Q: The target is an autophagy-related protein from Paramecium: MQFQNLSYKDNNSFEERKEKFQIYQQKHPTKIPLIIERHPKCTLKLLDRPEVLIDETQKGTKLLQILQEKLQENSKNCSIFIFYTNTNTQFPLESQMKEAAQNHKDEDGFLYLTYNNQETLG

The starting design is a 69-residue minibinder: NRLKAEIARLEREIAEVEAILAKFPAKGVDEFPGALRSPEEEMHFNILVQLRVRLRKAERELAELEANQ

The two are predicted to dock like this:
């Protein structure tokens, strides 16, 4: 059972995260492994699992679509915003996932993102 | 020497676990790699991760010993 205030990095050591990334990359070389977590003040549902693989050629709009579907918001006026976790800056929906990962990935290899139903991370 | 034997043992254990994991059916889930794993598959995946962590540690220790000769 995951504790409510524990992040992926709290539950997984750096060495574990690095090895998980390598396994995913070796098995899925054309996909981007990322970790997406709910902002603490977000009122949307929690995702079942934070680990996501997305085709490297997809744009950030695909990630938004995935979140909308998993959070059951895909056919409504959706207020889902995505941020780079390490800088609290808005994730650009028009960028390819490959470029986003290359520019923002963690030392363990994963790209860390946060979702919120508010436009600013606060 | 002990490190070389440990590395060889870990490599064999990893190969065994990878063979076990390969027997599970391919999943069609593109976006959430762990969502459809059975408890048995998840157990072996977690074992694989831990074995790889141990292997990398042993490899680093061996490299350090050989560099300090």
């Amino acid at each position: 059972m995951q504790f409510q205030n524990l992040s992926y990095k709290d539950n997984n050591s750096f060495e574990e995260r690095k090895e998980k990334f390598q396994i995913y990359q070796q098995k899925h070389p054309t996909k981007i492994p990322l970790i997406i977590e709910r902002h603490p003040k977000c009122t949307l549902k929690l995702l079942d699992r934070p680990e996501v693989l997305i085709d490297e050629t997809q744009k950030g709009t695909k990630l938004l679509q995935i979140l909308q579907e998993k959070l059951q918001e895909n056919s409504k006026n959706c207020s889902i915003f995505i941020f780079y976790t390490n800088t609290n800056t808005q994730f650009p929906l028009e960028s390819q996932m490959k470029e986003a990962a290359q520019n923002h990935k963690d030392e363990d290899g994963f790209l860390y993102l946060t979702y919120n139903n508010q436009e600013t991370l606060g | 020497n002990r490190l070389k034997a440990e590395i060889a043992r870990l490599e064999r254990e990893i190969a065994e676990v990878e063979a076990i994991l390969a027997k599970f059916p391919a999943k069609g889930v593109d976006e959430f790699p762990g969502a459809l794993r059975s408890p048995e598959e998840e157990m072996h995946f977690n074992i694989l991760v831990q074995l790889r962590v141990r292997l990398r540690k042993a490899e680093r220790e061996l490299a350090e010993l050989e560099a300090n000769q």

How does it sit on the target?

A: Every structure and outcome here is computed, not measured. In a binder loop, Glu31 pairs its backbone with the target's strand residue Leu53, Phe32 rests against target Val52, Ile66 and Lys70, and Pro33 meets target Tyr24 and Leu53. The binder's second helix lays Phe45, Leu48, Val49 and Val53 along a target helix, while Arg52 and Arg56 form salt bridges with target Glu19.

Q: In the first round, is F32Y/P33M neutral for binding?

A: Yes, it is predicted to be about neutral, so the start remains the running best. Binder Tyr32 keeps target Ile66 but leaves Val52 and Lys70. Met33 gives up proline's packing and only grazes target Glu51. A new salt bridge from binder Glu31 to target Lys62 may offset these losses.

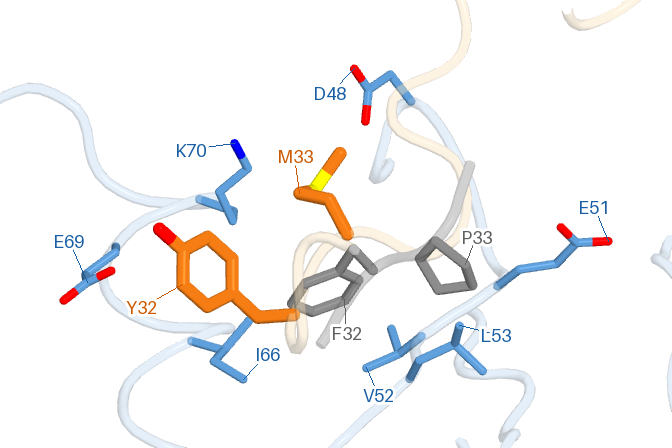
F32Y/P33M near target Val52, Leu53 and Ile66, with the old binder laid onto the new pose, old side chains gray, new ones orange and target residues blue. Only one of the repeated predictions is pictured each time, with dashes for its possible hydrogen bonds; the description keeps to bonds found in a majority of the models.

Q: Does F32L/R56I gain or lose affinity?

A: It loses a great deal of predicted affinity. The binder's smaller Leu32 no longer reaches target Ile66, and Ile56 touches target Glu19 without arginine's salt bridge. Either loss could be responsible.

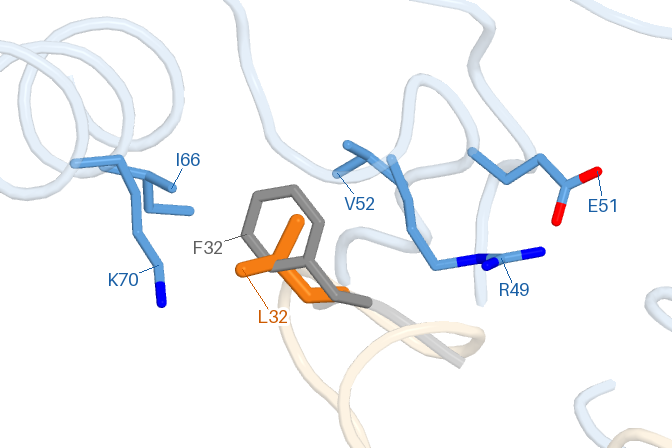
F32L beside target Val52, Ile66 and Lys70.

Q: Does E31T/R37M make a better binder?

A: Yes, it is predicted to, and it becomes the running best. Binder Thr31 keeps the backbone hydrogen bond to target Leu53 but leaves Ile66. Binder Arg37 only brushes target Tyr24, and Met37 has no lasting contact. Elsewhere, binder Phe24 and Gly28 gain backbone hydrogen bonds to target Lys27 and Lys31 respectively, and binder Ala26 settles against that Lys27. The loop may be seated better, though neither replacement can be credited alone.

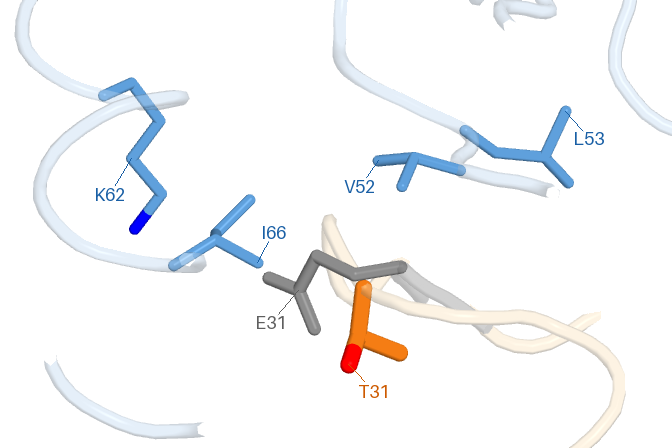
E31T near target Leu53, Lys62 and Ile66.

Q: Which way, if any, does binding move with V29Y/D30W?

A: Downward: predicted binding deteriorates. Binder Tyr29 adds a backbone hydrogen bond to target Lys31, which valine only skims. However, binder Asp30 has a salt bridge to that lysine, a hydrogen bond to target Asp55's backbone, and packing against target Ile54, Asp55 and Lys62. Bulky, uncharged Trp30 trades all this for contact with target Leu53. The loop contacts at binder positions 24, 26 and 28 also disappear.

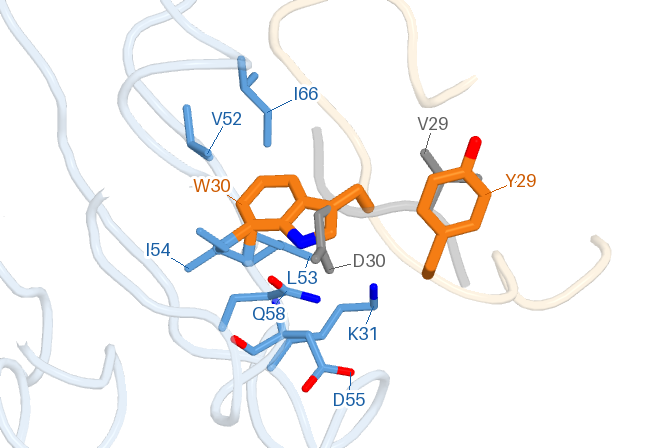
V29Y/D30W near target Lys31, Leu53 and Asp55.

Q: Is the binder worse than the running best after A35D?

A: No, it is predicted to bind better, and A35D is carried forward with E31T/R37M. Binder Ala35 hardly reaches target Arg49, whereas Asp35 forms salt bridges from the loop to target Arg49 and Lys70. These apparently outweigh the like charge of target Asp48 nearby.

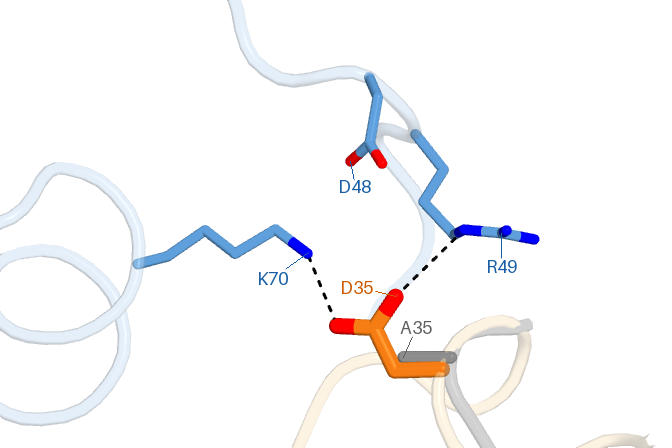
A35D among target Asp48, Arg49 and Lys70.

Q: Is F24M a neutral replacement?

A: No, it is predicted to be detrimental. In the binder loop, Phe24 has a backbone hydrogen bond to target Lys27, while Met24 holds no stable contact. Methionine has the same backbone atoms, so the ring may help by positioning the loop.

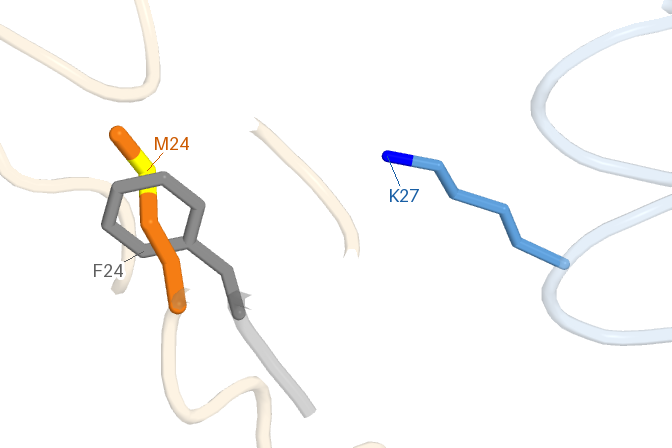
F24M near target Lys27.

Q: Tell me whether K27T gains or loses affinity.

A: Neither; predicted affinity is about unchanged, and the running best stays. The binder's own loop residue 27 only grazes target His28 and Lys31, whether lysine or threonine, so little seems to depend on it.

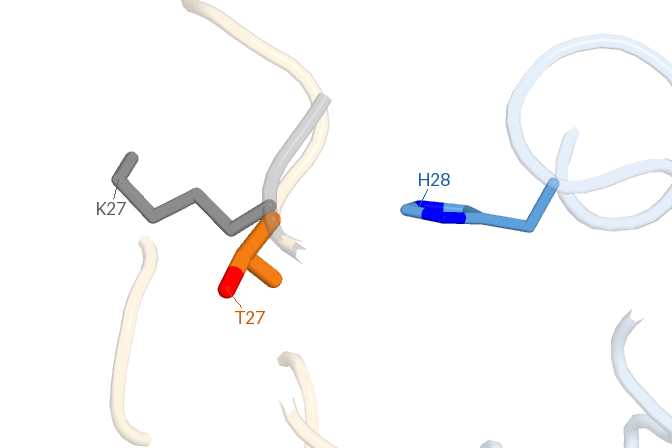
K27T near target His28.

Q: Does T31D/R52M improve the binder?

A: No, it makes a far worse one in the prediction. Binder Asp31 keeps the backbone pairing with target Leu53, adding a salt bridge to target Lys31 and contact with Ile66, but binder residues 24, 26 and 28 lose their contacts. On the binder helix, Met52 still touches target Glu19 but lacks arginine's salt bridge to it, hydrogen bond to Gln22 and packing against Ile23. The damage could come from either site.

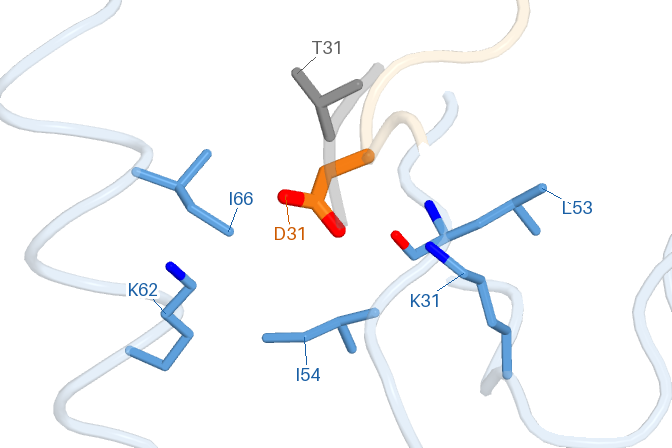
T31D near target Lys31, Leu53 and Ile66.

Q: For L21D/F32V, what is the direction of any change?

A: Sharply downward for predicted binding. Binder Phe32 by now nestles among target Leu47, Arg49, Val52, Ile66 and Lys70, and the short Val32 retains only Lys70. In the binder's first helix, Asp21 turns a faint contact with target Lys27 into a salt bridge, and loop residue Leu36 gains target Leu53, but the contacts of binder residues 24, 26 and 28 vanish. The lost packing and loop contacts probably outweigh the gains.

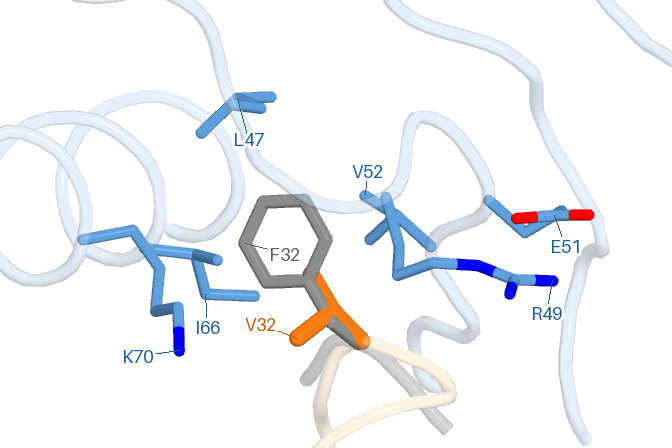
F32V near target Leu47, Val52, Ile66 and Lys70.

Q: Does D30G/V49E bind worse than the running best?

A: Yes, it is predicted to bind far worse. Binder Gly30 offers a backbone hydrogen bond to target Lys31 in place of aspartate's whole network. Binder Val49 lies against target Glu16 and Lys20; Glu49 keeps the lysine contact but brings a negative charge close to Glu16, probably repelling it. Binder Phe32 also loses target Arg49.

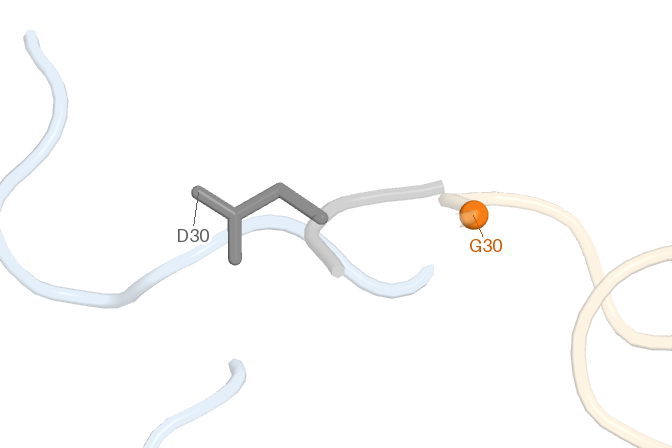
D30G with the old binder laid onto the new pose and no target residue close enough to draw.

Q: Is A26G/E42H neutral as far as binding goes?

A: No, the predicted effect is detrimental. Without alanine's methyl group, binder Gly26 only skims target Lys27 and His28. On the second helix, His42 hydrogen-bonds to and rests against target Arg49, but Glu42's salt bridge to it is gone. Both replacements may contribute.

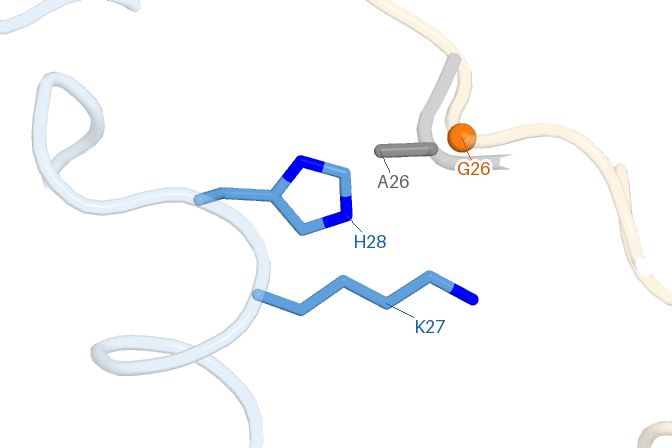
A26G beside target Lys27 and His28.

Q: Is affinity gained or lost with D30G/R60L?

A: Predicted affinity falls steeply. Binder Gly30 again swaps aspartate's network for a backbone hydrogen bond, and Leu60 on the second helix loses arginine's salt bridge to target Glu15. The loop contacts rearrange: binder Thr31 and Leu36 gain packing, while Ala26, Phe32 and Pro33 lose some. The new packing apparently cannot compensate.

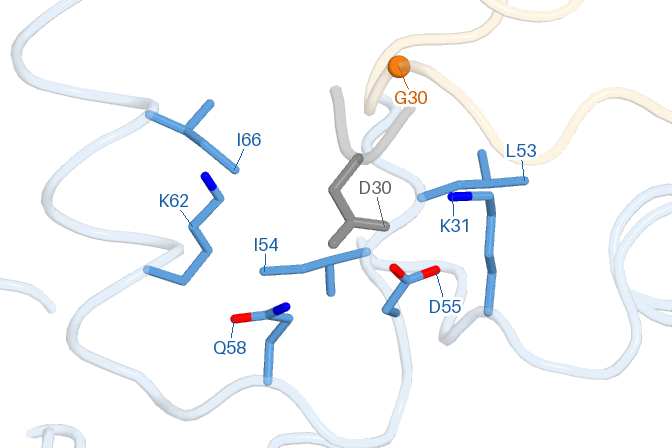
D30G near target Lys31, Ile54, Asp55 and Lys62.

Q: Does R52E make this a better binder?

A: No, it is predicted to be far worse. Binder Arg52 pairs with target Glu19, hydrogen-bonds to Gln22 and lies against Ile23. The variant cannot be placed reliably, so its contacts are unknown, but repulsion between binder Glu52 and target Glu19 is a plausible cause.

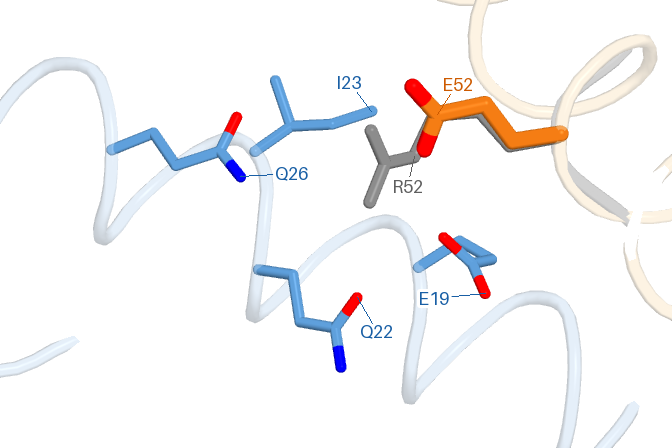
R52E laid onto the earlier design's pose, near target Glu19, Gln22 and Ile23.

Q: In which direction, if any, does D30K/R60E move binding?

A: Downward, by a large predicted margin. Both replacements reverse a charge in a salt bridge. Binder Lys30 loses target Lys31 and merely brushes Leu53, while binder Glu60 loses target Glu15. Binder Val29 and Thr31 pick up some packing, but the contacts at 24, 26 and 28 go.

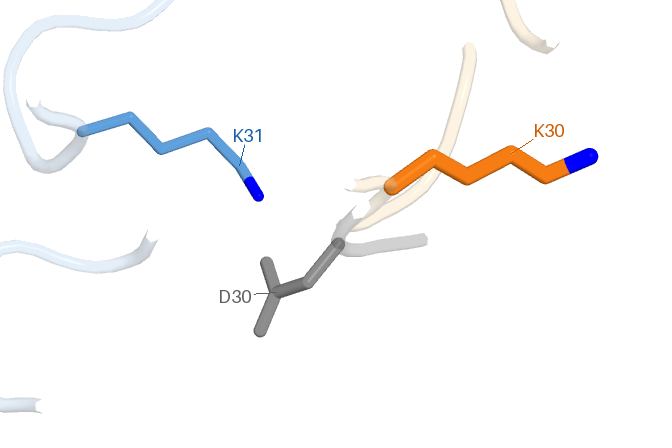
D30K near target Lys31, with the old binder laid onto the new pose.

Q: Is E41P/V49I a worse binder than the running best?

A: Yes, its modelled binding is much worse. Binder Pro41 removes glutamate's salt bridge to target Lys27 and may disturb the second helix. The larger Ile49 touches target Glu19 as well as Glu16 and Lys20. The pose shifts and binder residues 24, 26 and 28 lose their contacts, though which replacement causes this is unclear.

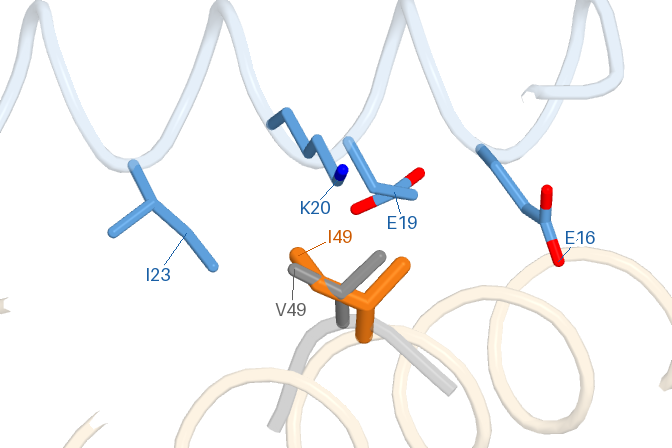
V49I near target Glu16, Glu19 and Lys20.

Q: Is L21W/R56K a neutral change?

A: Yes, roughly neutral in the prediction, so it is not kept. Where binder Leu21 hardly meets target Lys27, Trp21 lies against target Ile23 and Lys27, with a backbone hydrogen bond to the latter. Binder Lys56 loses arginine's salt bridge to target Glu19, binder Glu41 loses its bridge to target Lys27, and Arg52 moves its hydrogen bond from target Gln22 to Gln26. Gains and losses may cancel.

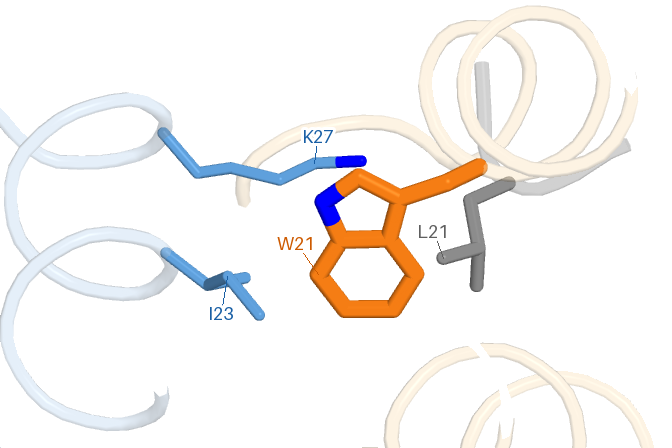
L21W beside target Ile23 and Lys27.

Q: Which design is best overall?

A: E31T/A35D/R37M, which has a confidently modelled interface and is predicted to bind far better than the start: NRLKAEIARLEREIAEVEAILAKFPAKGVDTFPGDLMSPEEEMHFNILVQLRVRLRKAERELAELEANQ

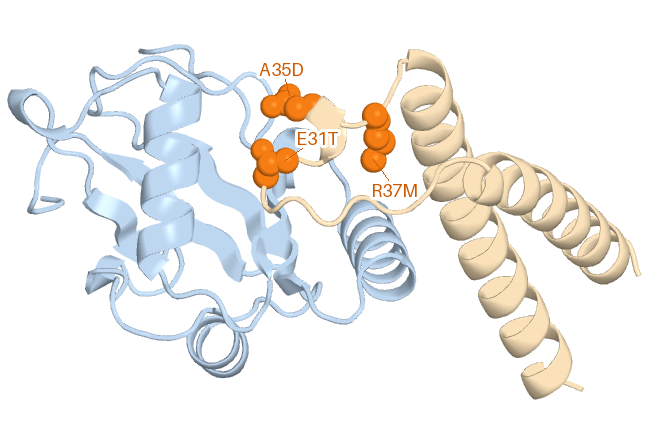
The whole final complex, with the target pale blue, the binder pale orange and the E31T/A35D/R37M side chains as orange spheres.

Q: What does this target want from a binder?

A: The predictions favor a loop that pairs its backbone with target Leu53 through binder position 31, with Phe32 and Pro33 packed alongside. They favor acidic side chains on either side: binder Asp30 for target Lys31, and binder Asp35 for target Arg49 and Lys70. Asp35 is the only gain traced to a single replacement, as Thr31 comes with Met37. Binder Phe24, Ala26 and Gly28 appear to secure the loop against target Lys27 and Lys31.

On the binder's second helix, the favored design has nonpolar residues at 45, 48, 49 and 53, glutamates at 41 and 42 for target Lys27 and Arg49, and arginines at 52, 56 and 60 for target Glu19 and Glu15.

The predictions argue most directly against glutamate at binder position 52 and methionine at 24. With less certainty, because the replacements come in pairs, they disfavor removing Asp30, shrinking Phe32, or placing an acid at 49 or proline at 41. A new salt bridge does not by itself ensure better predicted binding, especially when the loop loses contacts elsewhere.